The target is a YubB ferredoxin-like domain-containing protein from Bacteroidales, and the sequence used here may represent just one of its domains.

Target sequence: MPNWCDCTYKCVGDLKEVKSLYKILKYIDRRKTSIEKNGFGKWWLGNLVTKLGSNWEKYRCRGEITYYELNNNILTICQSTAWCEQEGVRNIIEEKFPSIKVYFQEEESGCCVYSTNDAGGEYFPERYYLDSGNDDSEYFTTIEEAAQCVSEIVGKMVEPDKNVIETALEEYMDEQEDDDVWYSFHEFTVVE

Starting design, a 64-residue minibinder: DVEEFIADEEKMAELRKVAKAMKKAGKPFREIMLELQKRFEFETLQDAAMAIDEALFGVKPGEQ

Predicted starting complex, target first:
């Protein structure tokens, strides 16, 4: 069993092409059965690949669509995928719709996978994530915001530096007698 | 062509050795993809990922 990665696409481009992609998702959504009859269900990524005119056998399609939404010219597609986002699916979308750029953000906490291709931060501006065993989990755009949040948790000033934040959280957790108090701090790496 | 690569027993045996070593060292799947794409000169990360799925997990196209 793989670790399931939460992957979000934001497909941005000419409204006509974004709407065309949205209509493909609506078609899959309105079906009672899967396009492909291999037992994975209608939201399996291979169905999208087939509808886009490509052969799913040549692409890694390990996952399913969990949510989609069109807002103006931005189409959001949320997925649960094995280990990482499925670059092949992203490439097929861009090949079929030349005006569309697919921005993604992925996270899989078990192997500490946190990545995005949105170098400018326009569509995925958060760069830091504080994970917690309670309701203290939070995303941050800047290290300064993260340090401020962590300072409030640990009760002392924490400099805006990843290593300092991680050390402060580790020391705080060591002081707690409750094993259910845990935090882990992560940075989204910009990838291609 | 990733299908030709996967069919080459000698290349797959070498890839499997590297992939298993990296997995044993605790490297995440993304890092293994990046290294193997570079080392074995896969055209795309997704081709490297398909080879790794086969090598480490015996997972073929259309399997989960």
């Amino acid at each position: 069993m793989p670790n399931w990665c939460d992957c979000t696409y934001k497909c941005v481009g000419d409204l006509k092409e974004v709407k065309s992609l949205y209509k493909i998702l609506k078609y899959i959504d309105r079906r009672k059965t899967s396009i492909e009859k291999n037992g994975f269900g209608k939201w399996w990524l291979g169905n999208l690949v087939t509808k886009l005119g490509s052969n799913w056998e040549k692409y890694r399609c390990r996952g399913e669509i969990t949510y989609y939404e069109l807002n103006n010219n931005i189409l959001t597609i949320c997925q649960s995928t094995a280990w990482c986002e499925q670059e092949g699916v992203r490439n097929i979308i861009e090949e079929k719709f030349p005006s569309i750029k697919v921005y993604f953000q992925e996270e899989e906490s078990g192997c500490c996978v946190y990545s995005t291709n949105d170098a400018g931060g326009e569509y995925f501006p958060e760069r830091y994530y504080l994970d917690s065993g309670n309701d203290d989990s939070e995303y941050f755009t800047t290290i300064e915001e993260a340090a401020q949040c962590v300072s409030e948790i640990v009760g002392k000033m924490v400099e805006p530096d990843k290593n300092v934040i991680e050390t402060a959280l580790e020391e705080y957790m060591d002081e707690q007698e409750d094993d259910d108090v845990w935090y882990s701090f992560h940075e989204f790496t910009v990838v291609e | 062509d990733v299908e030709e690569f996967i069919a080459d027993e000698e290349k797959m045996a070498e890839l499997r050795k590297v992939a298993k070593a990296m997995k044993k060292a605790g490297k995440p799947f993304r890092e293994i993809m990046l290294e193997l794409q570079k080392r074995f000169e896969f055209e795309t990360l997704q081709d490297a990922a398909m080879a790794i799925d086969e090598a480490l997990f015996g997972v073929k196209p259309g399997e989960q």

The site mixes charged and aromatic residues. It includes the target's stretch from Glu57 to Gly63, which bears Arg60 and Arg62, a second stretch from Trp83 to Gly88, and the outlying Phe40 and Glu106. The binder meets it with its third and fourth helices and its C-terminal tail. All structures and binding effects described here, however credible, are computed and have not been measured.

Each mutant is compared with the parent sequence, the best design up to that point. Substitutions always refer to the binder.

## Mutant 1: Q46D and A49M

Both substitutions lie in helix 4. Gln46 hydrogen-bonds to the backbone of the target's Lys58 and Arg60, bonds to Glu87 through its own backbone, and rests against Tyr59, Glu87 and Gly88. Ala49 only grazes Arg60. The mutant ranks worse, with no reliable docked structure, and is dropped. Aspartate may be repelled by Glu87, or methionine may crowd Arg60; the two effects cannot be separated.

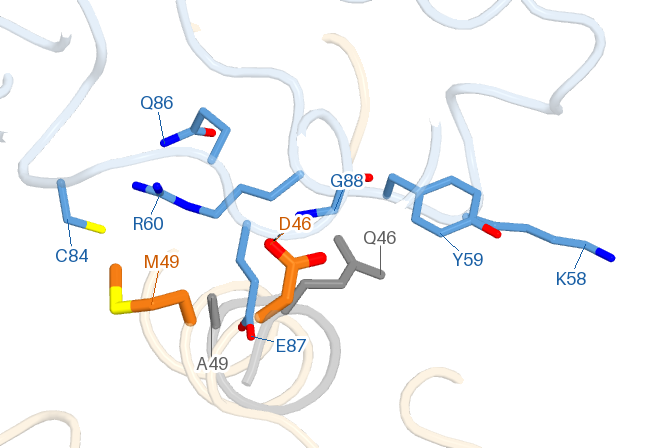
Q46D and A49M near the target's Lys58, Tyr59, Arg60 and Glu87, with old side chains in gray, new ones in orange and target residues in blue. Each close-up shows one of several predicted models, with close polar atoms joined by dashes; the text follows the consensus of the predictions, so the two can differ.

## Mutant 2: I6L

Ile6, in helix 1, makes no lasting contact with the target. With leucine in its place, the design ranks about the same, and the parent stays. Leu6 is equally uninvolved, although the binder's Ala49 now settles against the target's Arg60. An exchange of similar hydrocarbons away from the interface probably gives the target little to distinguish.

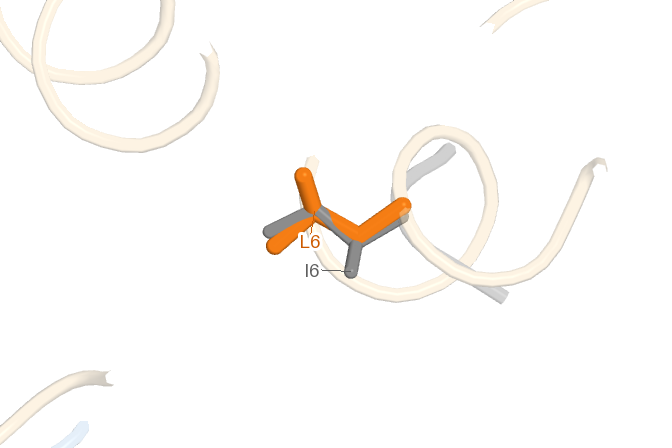
I6L, with no target residue near enough to be drawn.

## Mutant 3: Q64M

The binder's last residue, Gln64, lies against the target's Phe40 and Arg62, bonds to Arg62 through its backbone, and hydrogen-bonds to the backbone of Gly63. The methionine mutant is a better predicted binder and becomes the parent sequence. Met64 gives up the bond to Gly63 but keeps the one to Arg62, and it nestles among Trp4, Phe40, Arg62 and Gly63. A pliable nonpolar side chain appears to suit this partly aromatic surface better than an amide.

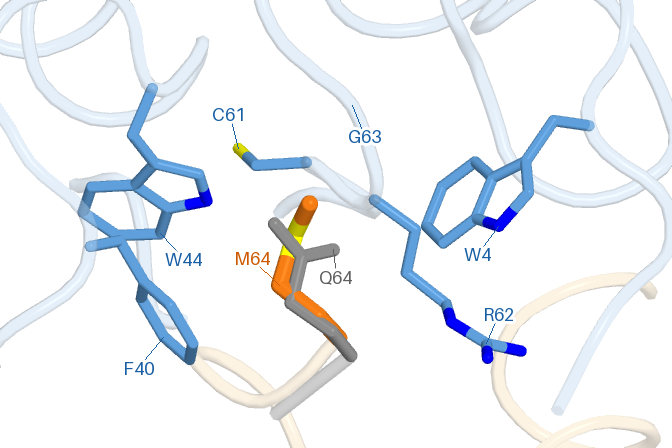
Q64M among the target's Trp4, Phe40, Trp44, Arg62 and Gly63.

## Mutant 4: F57E

Phe57, in helix 4, leans on the target's Trp83. Glutamate here ranks far worse and is not kept. No dependable pose emerges, which suggests that this parent relies on the contact between the two rings, or cannot position a carboxylate to make up for its loss.

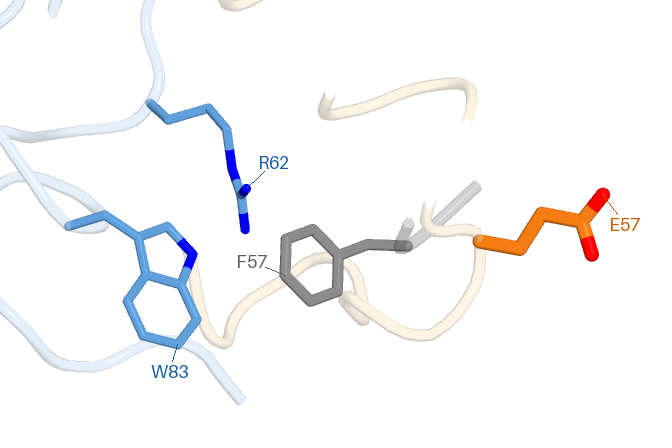
F57E beside the target's Arg62 and Trp83, with the mutant overlaid on the parent's pose.

## Mutant 5: R30H and M50R

Arg30, in helix 3, forms a salt bridge with the target's Glu106, while Met50, in helix 4, lies across Lys58, Tyr59 and Arg60. The result is a far poorer predicted binder, and the parent stands. The model cannot place it with confidence. Either substitution could be responsible: histidine is shorter than arginine and mostly uncharged, and Arg50 would bring positive charge to an already basic stretch.

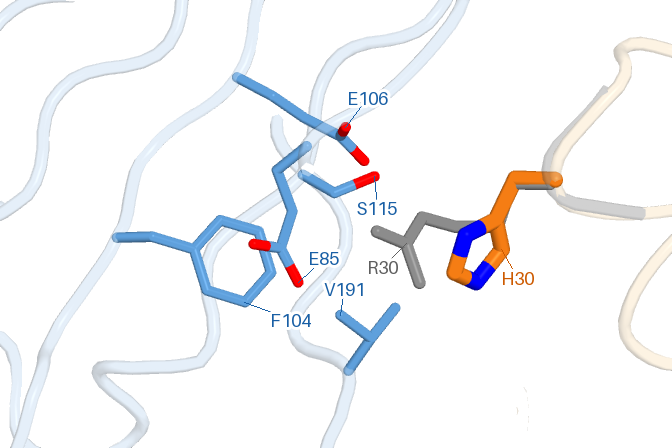
R30H near the target's Glu85, Phe104 and Glu106, with the mutant overlaid on the parent's pose.

## Mutant 6: R30Y and E63V

Tyrosine replaces Arg30, the partner of the target's Glu106, and valine replaces the tail's Glu63, which just brushes Phe40 and Arg62. This pair ranks far worse and is set aside, without a trustworthy pose. Because Glu63 has so little contact, the missing salt bridge is the likelier cause, though neither substitution is tested alone.

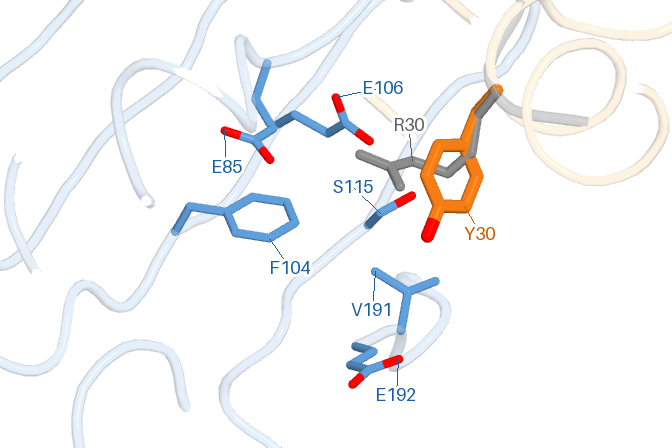
R30Y near the target's Glu85, Phe104 and Glu106, superimposed on the parent's pose.

## Mutant 7: L45R and M64L

Leu45, in helix 4, touches the target's Glu87 and hydrogen-bonds to it through the backbone. Met64 contacts Trp4, Phe40, Arg62 and Gly63. Together the substitutions give a far better predicted binder, and both pass into the parent sequence.

Arg45 forms a salt bridge with Glu87, while Leu64 retains methionine's contacts except for Trp4. Elsewhere, the binder's Arg30 adds a salt bridge to the target's Glu85, at the price of approaching the like-charged Arg90, and Ala49 meets Arg60. The binder's Met33 leaves Cys84, and Gln46 loses its bonds to Lys58 and Glu87. Improved charge pairing is a plausible explanation, but leucine may share the credit.

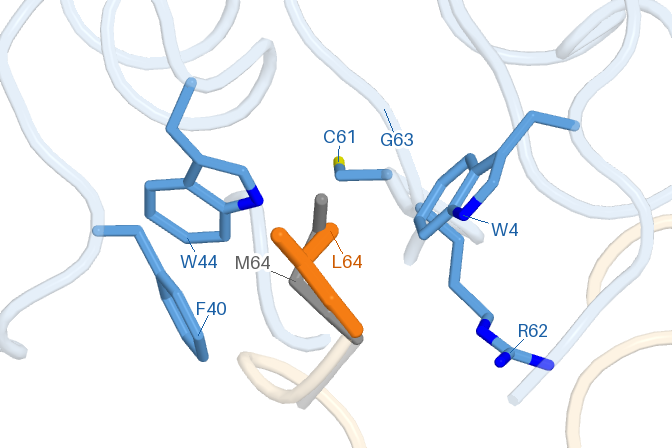
M64L among the target's Trp4, Phe40, Trp44, Arg62 and Gly63.

## Mutant 8: V59Y

Val59, in the tail, rests on the target's Arg62. The tyrosine mutant ranks far worse, leaving the parent in place. Tyr59 still touches Arg62, but the binder's Leu64 loses its packing there and picks up Trp4. Ala49 also parts from the target's Arg60, while Arg45 lies closer against Glu87. The larger ring may displace the tail, although these shifts hardly explain so large a decline.

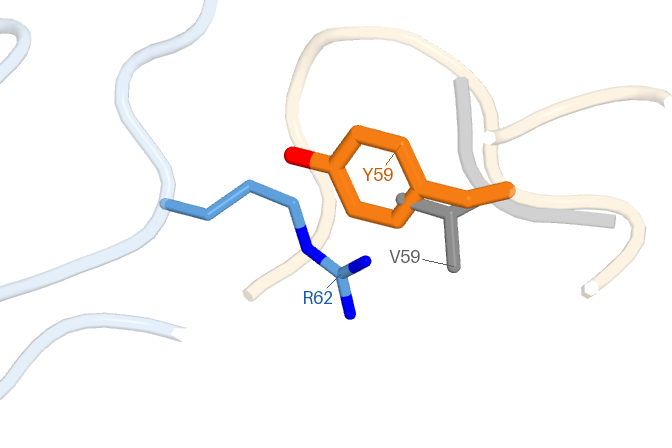
V59Y next to the target's Arg62.

## Mutant 9: L64Y

Leu64 fits against the target's Phe40, Arg62 and Gly63, with a backbone hydrogen bond to Arg62. Tyrosine makes a far poorer predicted binder and is discarded. Its ring reaches Trp4 and Trp44 as well as Phe40 and Gly63, but both interactions with Arg62 vanish, as does the contact between the binder's Ala49 and Arg60. The added aromatic contacts seem a poor return for losing the hold on Arg62.

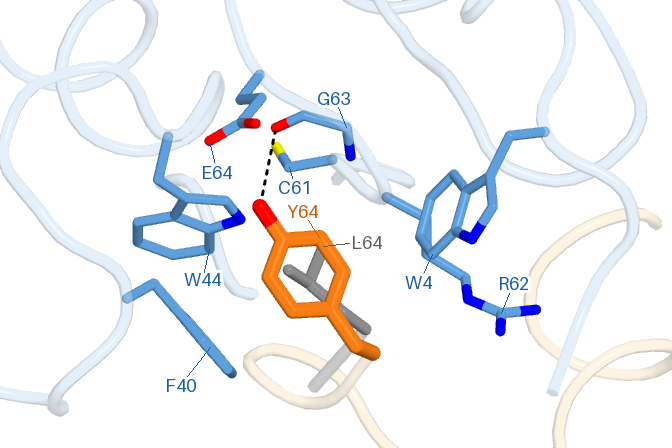
L64Y among the target's Trp4, Phe40, Trp44, Arg62 and Gly63.

## Mutant 10: F29Y and L64S

Phe29, in helix 3, sits among the target's Arg60, Trp83 and Cys84, and Leu64 covers Phe40, Arg62 and Gly63. The double mutant ranks far worse and is not retained. No convincing complex is obtained. The added hydroxyl at position 29 may lack room or a partner, and serine offers little of leucine's nonpolar surface, so either could be at fault.

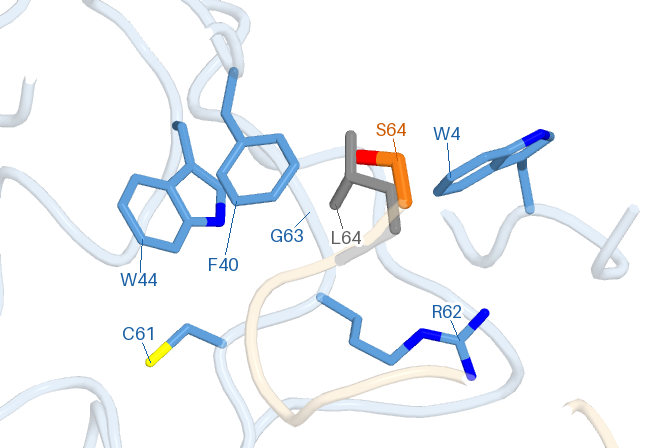
L64S near the target's Phe40, Arg62 and Gly63.

## Mutant 11: L64K

Lysine now replaces Leu64 in its seat by the target's Phe40, Arg62 and Gly63. It ranks worse, so leucine stays. Lys64 keeps the backbone bond to Arg62 and the contact with Phe40, and it gains a hydrogen bond to the Phe40 backbone and a salt bridge with the target's Glu64. However, it no longer packs against Arg62 or Gly63, and the binder's Pro61 leaves the target's Glu57. The polar gains apparently fail to repay the lost packing.

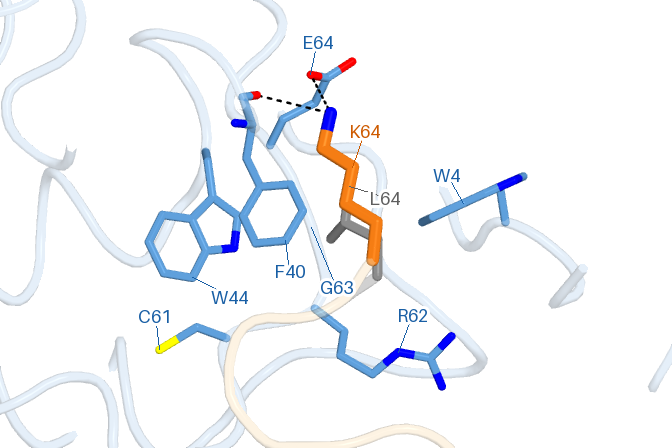
L64K near the target's Phe40, Arg62, Gly63 and Glu64.

## Mutant 12: Q46S and E63W

In the current parent, Gln46 contacts the target's Tyr59 and Gly88 and hydrogen-bonds to the Arg60 backbone, whereas Glu63 only skims Phe40 and Arg62. The mutant is a poorer predicted binder, and neither substitution is kept. Ser46 preserves the hydrogen bond but not the packing, and Trp63 is as marginal as the glutamate. Among other shifts, the binder's Pro28 meets Val113, Ala49 leaves Arg60, and Arg45 replaces Arg30 near the target's Arg90. The shortened side chain at position 46 may be the cause, but it is not isolated.

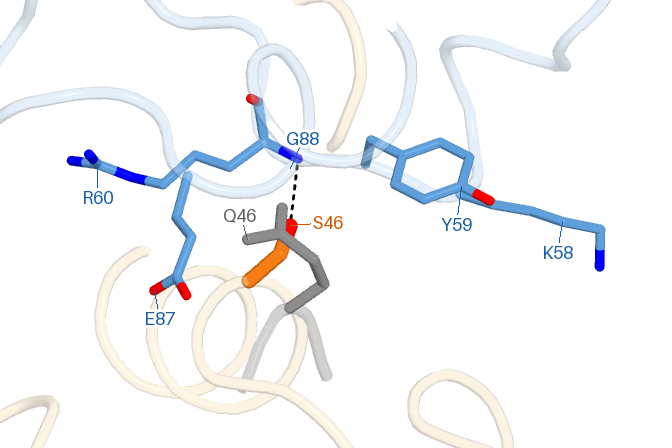
Q46S near the target's Tyr59, Arg60, Glu87 and Gly88.

## Mutant 13: F57E

This substitution returns in a parent that now carries Arg45 and Leu64, with Phe57 still against the target's Trp83. This time it ranks better and joins the parent sequence. The binder's Glu57 keeps the packing on Trp83, hydrogen-bonds to it, and forms a salt bridge with Arg62. The binder's Asp53, Glu63 and Leu64 also gain packing against the target's Arg62, Phe40 and Glu64, respectively.

The contrast with mutant 4 shows that a substitution's effect depends on its background. Arg45 and Leu64 may steady the complex enough for the carboxylate to find its partners.

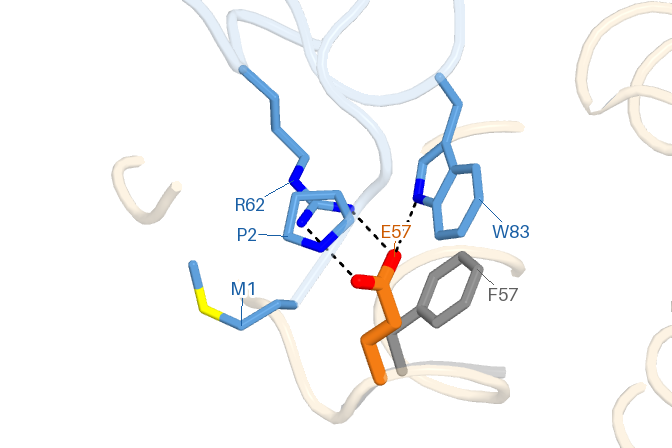
F57E beside the target's Arg62 and Trp83, with Met1 and Pro2 nearby.

## Mutant 14: M50W and E57Q

Met50 lies on the target's Lys58 and Tyr59, and the binder's Glu57 links Arg62 and Trp83. Changing both produces a far poorer predicted binder, which is passed over. Its placement is uncertain. Glutamine cannot form the salt bridge, and tryptophan may be too bulky for methionine's place, but their shares of the decline are unknown.

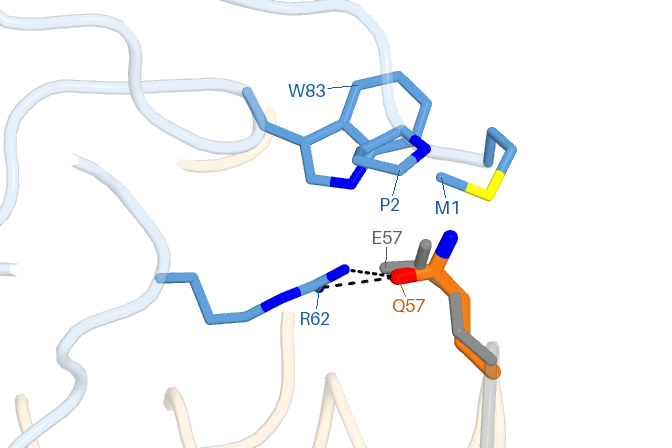
E57Q beside the target's Arg62 and Trp83.

## Mutant 15: F29W

Phe29 occupies the space bounded by the target's Arg60, Trp83 and Cys84. With tryptophan there, the design ranks far worse, and the parent is unchanged. No reliable pose remains. Since this is the only substitution, the space probably fits a phenyl ring closely and accepts little more, a reading consistent with mutant 10.

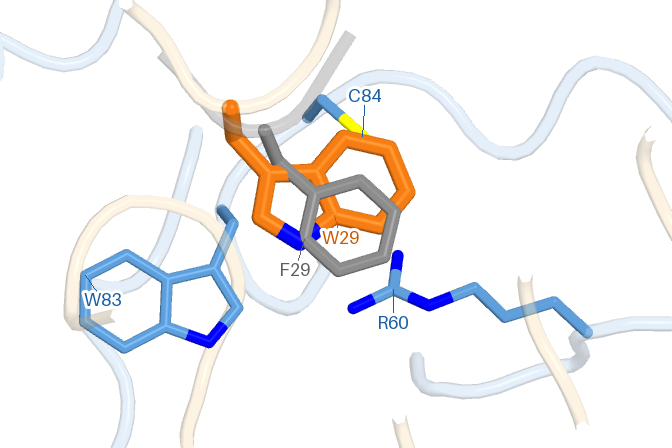
F29W among the target's Arg60, Trp83 and Cys84, overlaid on the parent's pose.

## Mutant 16: R30I and A49L

Arg30 pairs with the target's Glu85 and Glu106, close to Arg90, and Ala49 sits against Arg60. The mutant ranks far worse and is not carried forward. Again the docking is unresolved. Isoleucine cannot make either salt bridge, and leucine may crowd Arg60. Both ideas agree with the other substitutions at these positions, although all of those also came in pairs.

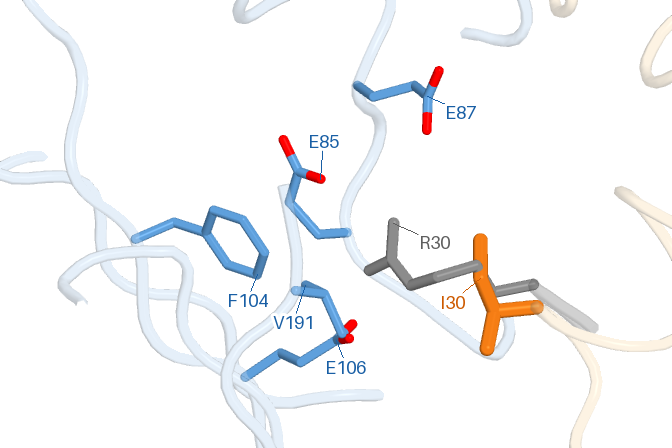
R30I near the target's Glu85, Phe104 and Glu106, overlaid on the parent's pose.

## Mutant 17: R45T

Arg45 forms a salt bridge with the target's Glu87. The threonine mutant is a far poorer predicted binder, so arginine remains. Thr45 scarcely reaches Glu87, and the binder's Glu63 slips off Phe40. This single substitution shows that position 45 matters in itself, most likely because a long, positive side chain can reach the carboxylate.

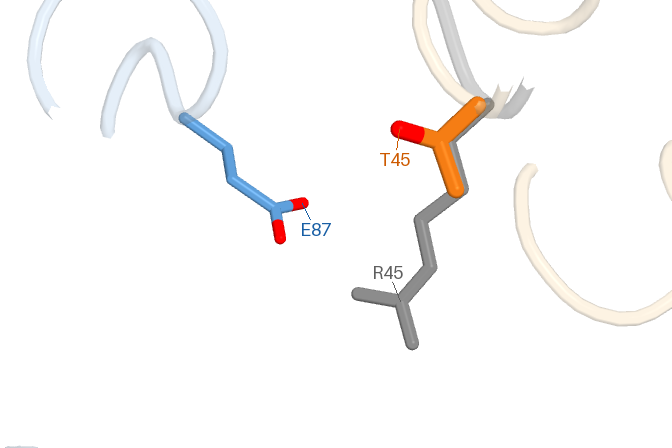
R45T next to the target's Glu87.

## What the target favors

The best design overall is mutant 13, which differs from the start by L45R, F57E and Q64L. It ranks far better than the starting design, and its interface is modelled with confidence.

Final sequence: DVEEFIADEEKMAELRKVAKAMKKAGKPFREIMLELQKRFEFETRQDAAMAIDEALEGVKPGEL

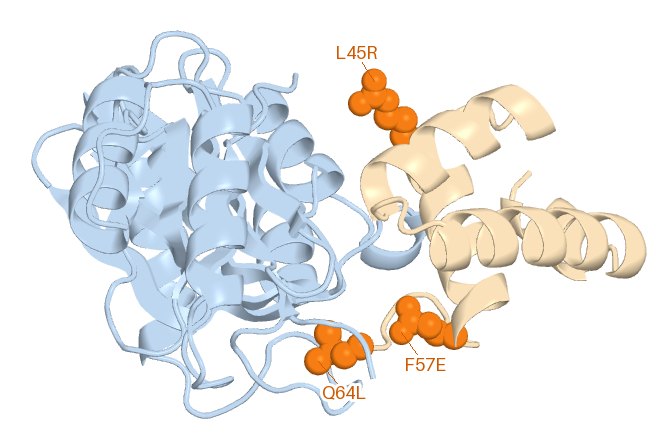
The whole final complex, with the target in pale blue, the binder in pale orange and the side chains that differ from the start as orange spheres.

The predictions favor complementary charges around closely fitted packing. The binder's Arg45 pairs with the target's Glu87, and Arg30 with Glu85 and Glu106, though the evidence for Arg30 comes only from double mutants. The target's Arg60 and Arg62 are met by the binder's Asp53, and Arg62 also by Glu57, a residue favored only once Arg45 and Leu64 are present.

For packing, the predictions favor Phe29 against the target's Arg60, Trp83 and Cys84, a compact Val59 on Arg62, and a medium-sized nonpolar residue at position 64 that covers Phe40 while preserving the backbone bond to Arg62. Gln46, Ala49 and Met50 complete the fit along the target's Lys58 to Arg60 and seem best retained, although none is varied alone.

The changes to avoid, on these predictions, are larger rings at positions 29 and 59, tyrosine or lysine at 64, and loss of the arginine at 45 or, probably, at 30. New contacts are no assurance of improvement when they displace the existing ones with the target's Arg62.